# Shaping a helical minibinder to a DUF2288 protein

The surface our binder covers is a patchwork of short helical stretches, strands and loops, mixing hydrophobic side chains with charged and polar ones. It belongs to a DUF2288 domain-containing protein from Paraburkholderia, and the binder is an 81-residue helical minibinder.

Target sequence: MVWFIVTPARAGARRRTPPRTNAMLPANTMTSPDTPQSPLYEKLLGETAKIGWTELEHFFARGMLLRVARDLDLVSVAEAIANDDTPQVTQWLSAGLVERVQAETAADFAARDPELWAVVVSPWVCVQERG

Starting binder: SPDVEALEEFIRTIDEAPPEEAPNFPEILKELFEKASEELKPYLRRAMTFLLFMEGMDPKELKKAFVEHLEELLEELKAAQ

Co-folded model of the target and the binder:
Amino acid sequence: MVWFIVTPARAGARRRTPPRTNAMLPANTMTSPDTPQSPLYEKLLGETAKIGWTELEHFFARGMLLRVARDLDLVSVAEAIANDDTPQVTQWLSAGLVERVQAETAADFAARDPELWAVVVSPWVCVQERG
Amino acid sequence: SPDVEALEEFIRTIDEAPPEEAPNFPEILKELFEKASEELKPYLRRAMTFLLFMEGMDPKELKKAFVEHLEELLEELKAAQ
């Protein structure tokens, strides 16, 4: 797994964020989905990388590979798992929007080698097909 | 440490259980969680989430994966102390 951590640079301003990062709604640090993103979200975003199936196969074999539906924000899902947001995770599991990768999906990924994006929240690797 | 000993004892309980007892692991884990220290609870919560994702896995494979996960949590707990 090869990715970099990206930390926004700030000019020493404590409550000052770049105007572009906090323009959506009045609250900017309280919640993540529709406001400025949390430090954890930004860390996970920086750790999100494009990856091929051959590098993911090991995690699938251990039962540690989670598929995230195209309609979801991959990083938001990873953040919820990292925060132990059990109600949210349960909702996604019930809706089939997040699930352990099953053999049929693994075979499909191996055959098609689609564009996959992944982020790690130990012991999980969360993967989403794009495109 | 008492937290390390508690997690070690839980791991032994899971490891010694036959695979057929896997449906009971969530309840056993919940009982430990309710009496756990505040320092141990985050680790047990991660274990609870692990079991959520493992629903439907073959019991022998689930038990093996769960023990491995718990051992990883134990190492993290030891490193944090």

All structures and binding effects here come from computation, and none has been measured. Each trial mutates the binder and is compared with the baseline, the best design up to that point.

## The hydrophobic patch and the target's N-terminus

Trial 1. What happens with Phe53Trp + His69Leu + Glu72Asp?

Prediction: computed binding goes down sharply. In the starting design, Phe53 on helix 3 sits in a hydrophobic patch formed by target Leu66, Ile81, Val89, Leu93, Val98 and Trp124. On helix 4, His69 rests against target Pro123, and Glu72 only grazes the target. The variant has no reliable docked structure. Tryptophan may crowd the patch, but the three mutations cannot be separated.

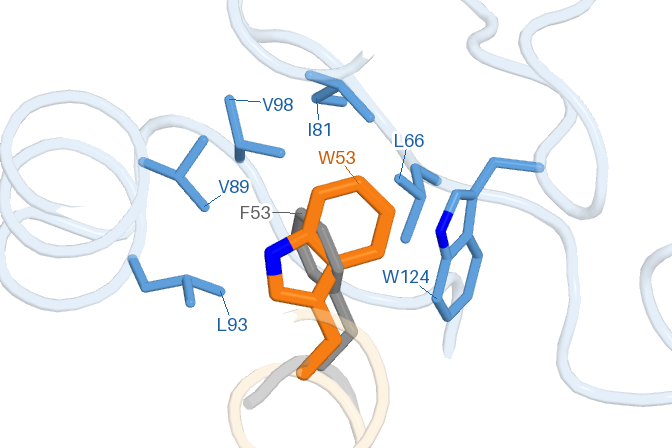
Phe53Trp overlaid on the earlier pose near target Leu66, Ile81 and Trp124, with the old side chain gray, the new one orange and target residues blue. Dashes in these pictures mark polar contacts in a single prediction; the description keeps to bonds found in a majority of the models.

Trial 2. How does Met48His + Phe53Ile + Glu55Lys compare?

Prediction: the variant outperforms the baseline in silico, and all three mutations carry forward. The binder shifts its pose. Met48 on helix 3 had no lasting contact, whereas His48 hydrogen-bonds to target Trp3 and Asp84. The smaller Ile53 still reaches target Leu66, Ile81 and Trp124, while loop position 55 gives up its backbone hydrogen bond to target Arg100. New polar contacts, including one from binder Thr49 to Asp84, plausibly outweigh the losses.

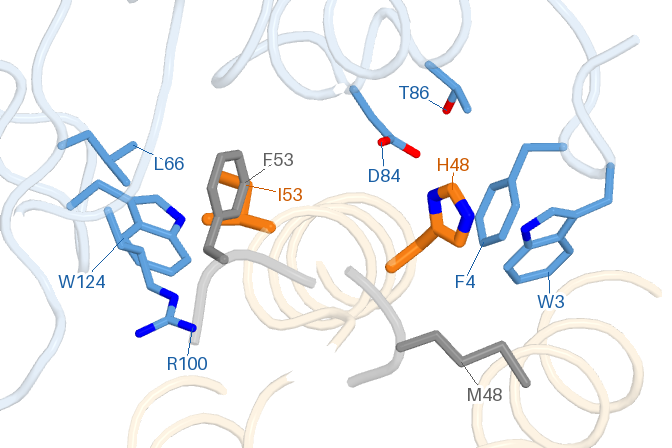
Phe53Ile and Met48His with target Trp3, Leu66, Asp84 and Trp124.

Trial 3. What follows from Pro26His + Lys30Leu + Leu44Ile, on helices 2 and 3?

Prediction: a large drop in computed binding. All three new side chains lie against target Trp3, which of the old three only Lys30 did firmly, and Leu30 also reaches target Met1. However, binder His48 loses its hydrogen bond to Trp3, and binder Leu52 and Met54 let go of target Thr86 and Arg100, respectively. Extra contact with the N-terminus seems poor compensation.

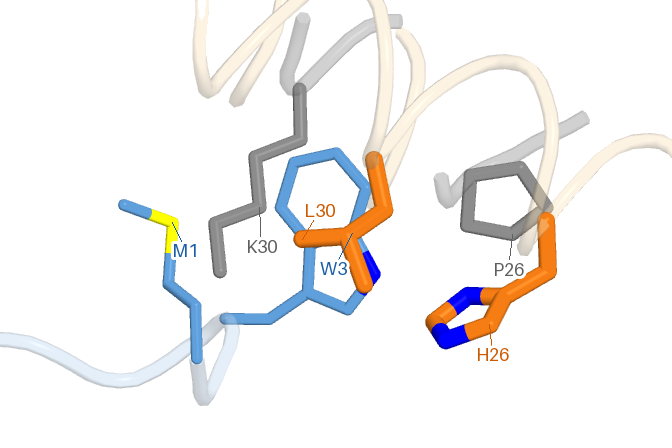
Lys30Leu and Pro26His beside target Met1 and Trp3.

## The loops around target Asp84 and Pro123

Trial 4. Where does Phe33Leu + Arg45Lys + Glu72Leu take us?

Prediction: binding is improved, and this set becomes the baseline. The pose shifts again. Positions 33 (helix 2) and 45 (helix 3) leave target Phe4, and Lys45 lies along target Asn83 and Asp84. Leu72 forfeits a salt bridge to target Arg62. Meanwhile, binder Arg46 and Thr49 gain hydrogen bonds to the backbones of target Ser122 and Ile81, respectively. Trading N-terminal contacts for these anchors may explain the gain.

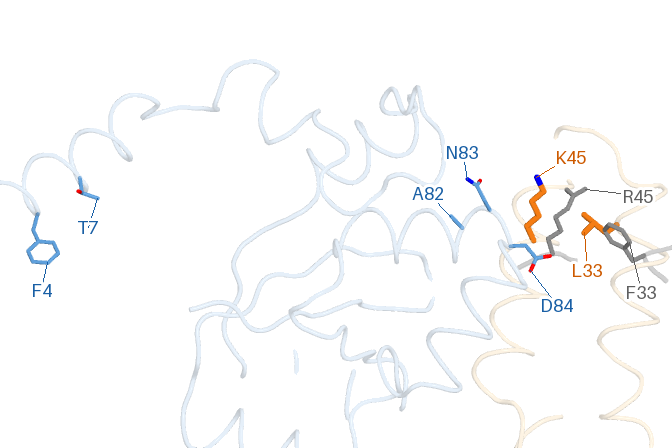
Arg45Lys and Phe33Leu with target Phe4, Asn83 and Asp84.

Trial 5. What is the effect of Arg46Lys + Phe50Lys + His69Phe?

Prediction: the design badly underperforms in silico. No dependable pose emerges. The mutations replace Arg46, which held the target's Ser122 backbone, His69 beside target Pro123, and Phe50, which nestled among target Met64, Pro123 and Trp124. A lysine charge among those nonpolar groups is a likely cost.

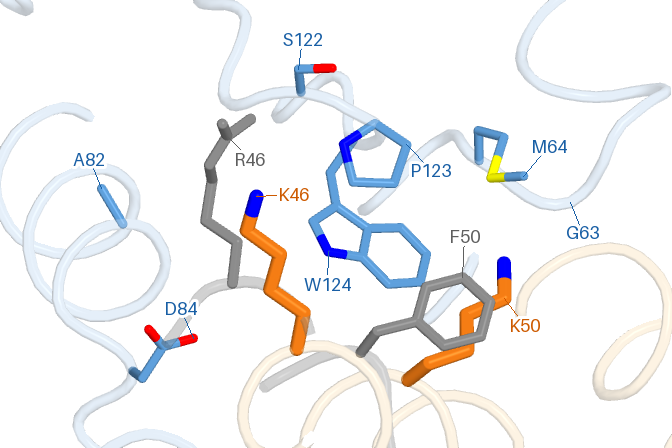
Phe50Lys and Arg46Lys near target Met64, Ser122, Pro123 and Trp124.

Trial 6. How does the binder fare with Met57Gln + His69Leu + Leu72Glu?

Prediction: computed binding goes up, so the baseline takes all three. Loop residue Met57 only brushed target Arg100, but the amide of Gln57 can accept a hydrogen bond from it, and such a bond forms. Leu69 keeps the contact with target Pro123, a good nonpolar match. The restored Glu72 skims target Met1, which binder Glu76 now contacts. His69Leu also appeared in trial 1, a reminder that a group's result is no verdict on each member.

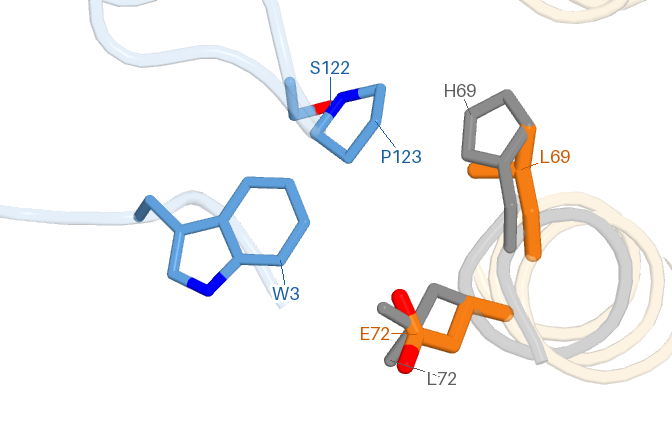
His69Leu and Leu72Glu with target Trp3, Ser122 and Pro123.

## Helix 3 and its flanking contacts

Trial 7. What does Pro42Lys + Glu75Gln + Glu76Ser do?

Prediction: binding is greatly reduced. Pro42 on helix 3 was marginally touching target Ala82, Glu75 on helix 4 had no stable partner, and Glu76 met target Met1. None of the replacements holds a contact. Binder Ile53 also trades target Leu93 for Ile81, but these modest changes do not explain so large a fall.

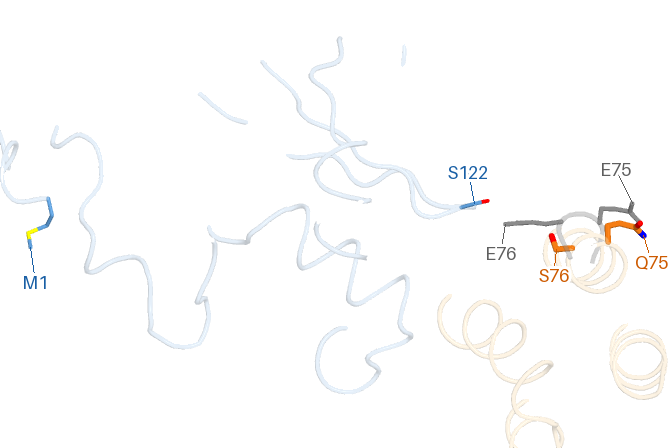
Glu76Ser and Glu75Gln with target Met1 and Ser122.

Trial 8. And what of Phe50Tyr + Leu52Ile + Glu76Gln?

Prediction: this one underperforms the baseline in silico. Tyr50 keeps target Pro123 and Trp124 but loses Met64. Ile52 keeps target Thr86 but loses Val89, and Gln76 hardly reaches target Met1. Binder Arg46 also releases target Val121 and Ser122. An added hydroxyl and a relocated branch may be enough to loosen the fit.

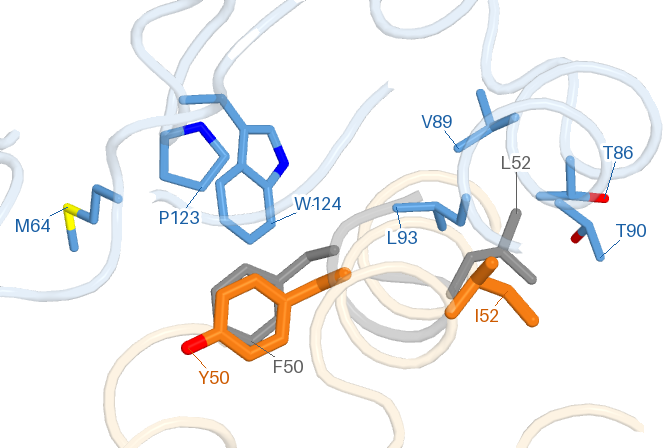
Leu52Ile and Phe50Tyr with target Met64, Thr86, Val89 and Trp124.

Trial 9. What comes of Lys45Tyr + Arg46Tyr + Ile53Phe?

Prediction: computed binding falls steeply. The variant finds no trustworthy placement. Rigid rings replace the flexible chains that met target Asn83, Asp84 and Ser122, and the isoleucine that met target Leu66, Leu93 and Trp124. Phe53 fitted in the starting design, so the tyrosines or the shifted pose may be the obstacle.

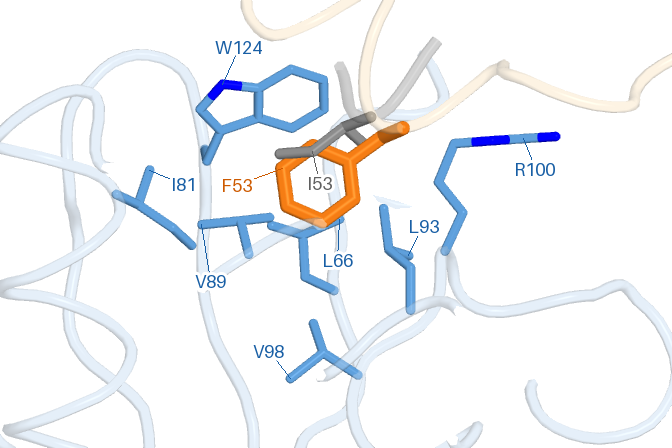
Ile53Phe among target Leu66, Leu93, Arg100 and Trp124.

Trial 10. How does Arg46Asn + His48Lys + Leu52Phe turn out?

Prediction: binding is strongly reduced. With no credible complex to inspect, we can only reason from the baseline. Asparagine has less reach than the Arg46 that bonded to target Ser122, lysine changes the geometry His48 offered target Asp84, and phenylalanine adds bulk where Leu52 met target Thr86 and Val89.

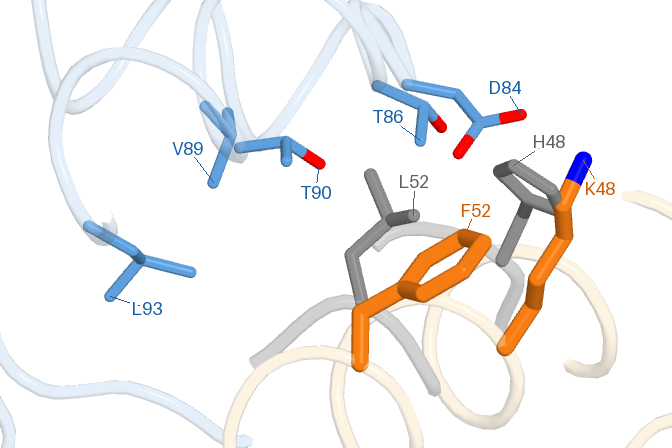
Leu52Phe and His48Lys beside target Asp84, Thr86 and Val89.

Trial 11. What should we expect from Arg46Gln + Glu75Met + Glu76Lys?

Prediction: computed binding goes down. Gln46 preserves the hydrogen bond to target Ser122 but loses the contact with Val121, suggesting that arginine's long stem matters too. Position 75 stays free of the target, and Lys76 exchanges target Met1 for a glancing touch on Trp3.

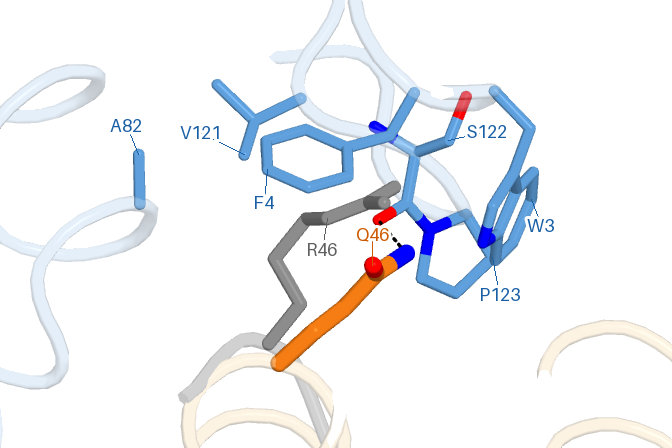
Arg46Gln near target Val121, Ser122 and Pro123.

Trial 12. What results from Lys45Pro + His48Arg + Glu72Met?

Prediction: the variant underperforms in silico by a wide margin. Arg48 turns the hydrogen bond with target Asp84 into a salt bridge, Pro45 loses target Asn83, and position 72 remains marginal. Binder Arg46 and Thr49 both lose their hydrogen bonds to the target backbone. Proline may distort helix 3, and the new charge pair does not rescue the design.

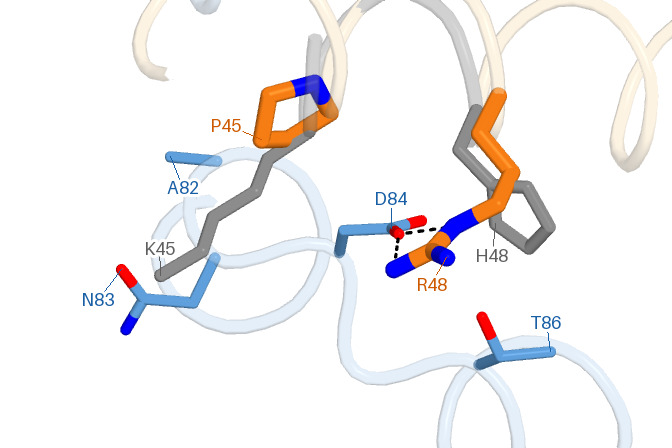
Lys45Pro and His48Arg with target Asn83, Asp84 and Thr86.

Trial 13. Where does Phe50Ile + Leu52Lys + Leu69Ile leave us?

Prediction: a major reduction in binding. No convincing pose is found. Position 50 loses the ring that lay against target Met64, Pro123 and Trp124, position 52 brings a charge toward target Val89, and position 69 changes shape beside Pro123. Together these probably disrupt the hydrophobic face.

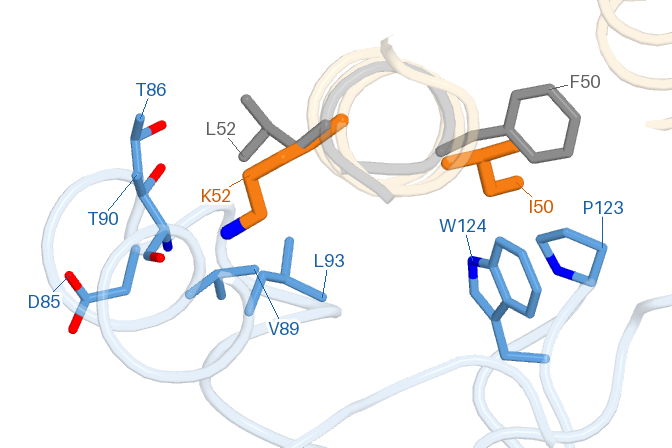
Leu52Lys and Phe50Ile overlaid on the baseline pose, with target Thr86, Val89, Pro123 and Trp124.

Trial 14. How does Lys45Gln + Gln57Leu + Glu75Asp perform?

Prediction: binding is essentially unchanged, and the baseline stays. Gln45 keeps both target neighbors, Asn83 and Asp84, and adds a hydrogen bond to the Asn83 backbone. Leu57 cannot keep the hydrogen bond to target Arg100, so gain and loss may cancel. Position 75 still has no partner, and binder Glu76 slips off target Met1.

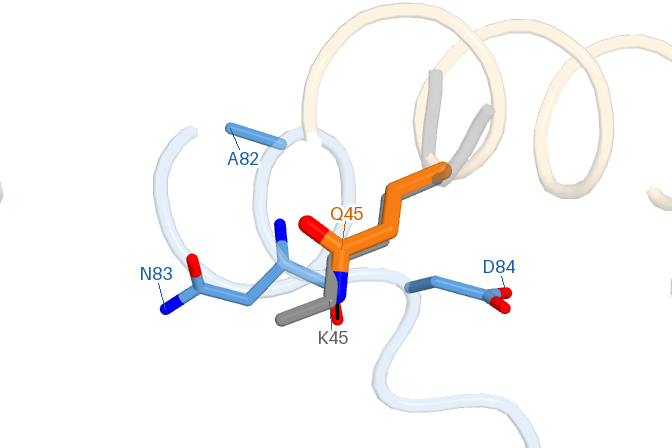
Lys45Gln beside target Ala82, Asn83 and Asp84.

Trial 15. What happens with Pro42Tyr + Ile53Tyr + Met54Trp?

Prediction: computed binding goes far down. The complex cannot be modelled with any assurance. Pro42 was peripheral, but Ile53 and Met54 both lay against target Arg100 and Trp124, where two large neighboring rings may not fit.

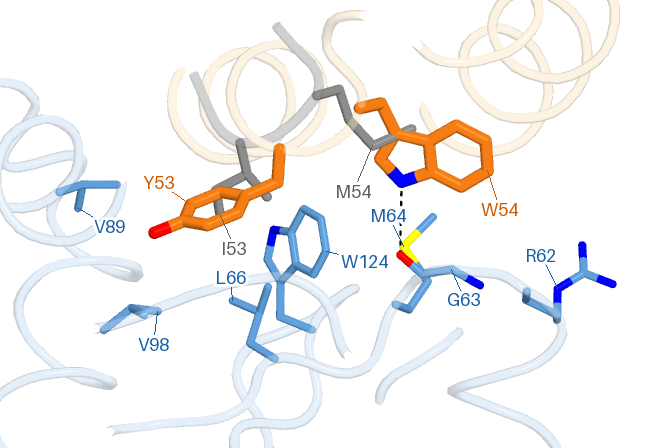
Ile53Tyr and Met54Trp near target Met64, Leu66, Val98 and Trp124.

Trial 16. What is the effect of Leu52Val + Gln57His + Glu76Gln?

Prediction: binding is substantially reduced. His57 retains the hydrogen bond to target Arg100, but the shorter Val52 loses target Val89, Gln76 leaves target Met1, and binder Ile53 loses target Leu93. Binder His48 and Thr49 gain hydrogen bonds, which apparently cannot make up for thinner hydrophobic contact.

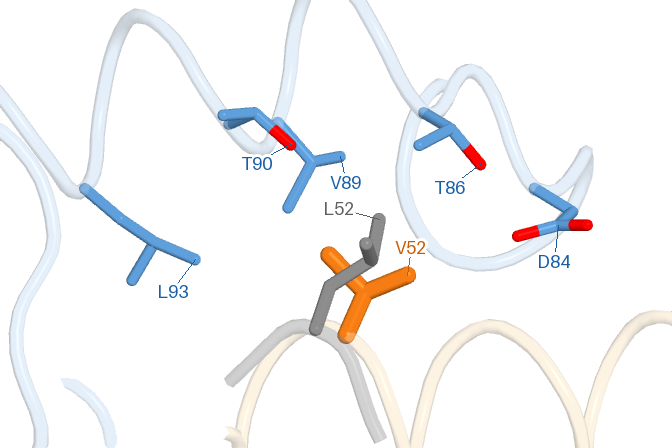
Leu52Val with target Thr86, Val89 and Leu93.

## The whole interface

The best design comes from trial 6, and its predicted binding is greatly improved over the start, with a confidently modelled interface. It carries Phe33Leu + Arg45Lys + Met48His + Phe53Ile + Glu55Lys + Met57Gln + His69Leu.

Final binder: SPDVEALEEFIRTIDEAPPEEAPNFPEILKELLEKASEELKPYLKRAHTFLLIMKGQDPKELKKAFVELLEELLEELKAAQ

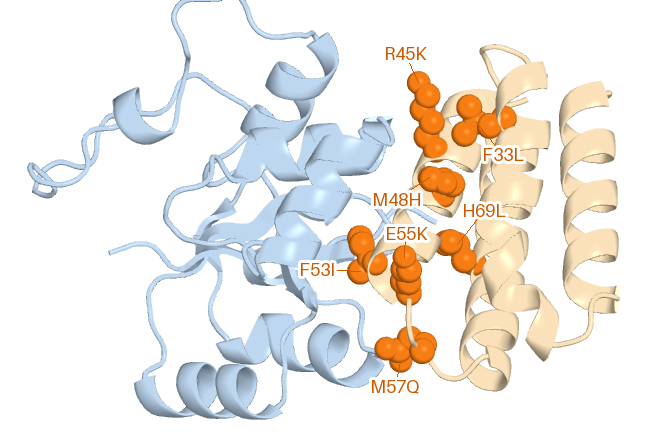
The final complex, with the target pale blue, the binder pale orange and side chains that differ from the start as orange spheres.

What does this target want? Since mutations came in groups, each preference is an inference, but the predictions favor an interface carried by helix 3. Its hydrophobic face uses Phe50 against target Met64, Pro123 and Trp124, Leu52 against target Thr86 and Val89, and the aliphatic Ile53 and Met54 against target Trp124. Leu69 supports it from helix 4, at target Pro123.

Around that face, the predictions favor well-placed hydrogen bonds: binder Arg46 to the target's Ser122 backbone, His48 to target Asp84, Thr49 to the target's Ile81 backbone, and Gln57 to target Arg100. Position 45 suits a flexible polar chain, lysine or glutamine. Glu76 is worth keeping, since every set that replaced it fared worse, though its contact with target Met1 appears dispensable.

The predictions argue against charges at binder positions 50 and 52, large rings at 53 and 54, shorter side chains at 46, proline at 45, and pursuing the target's N-terminus at the expense of helix 3's contacts.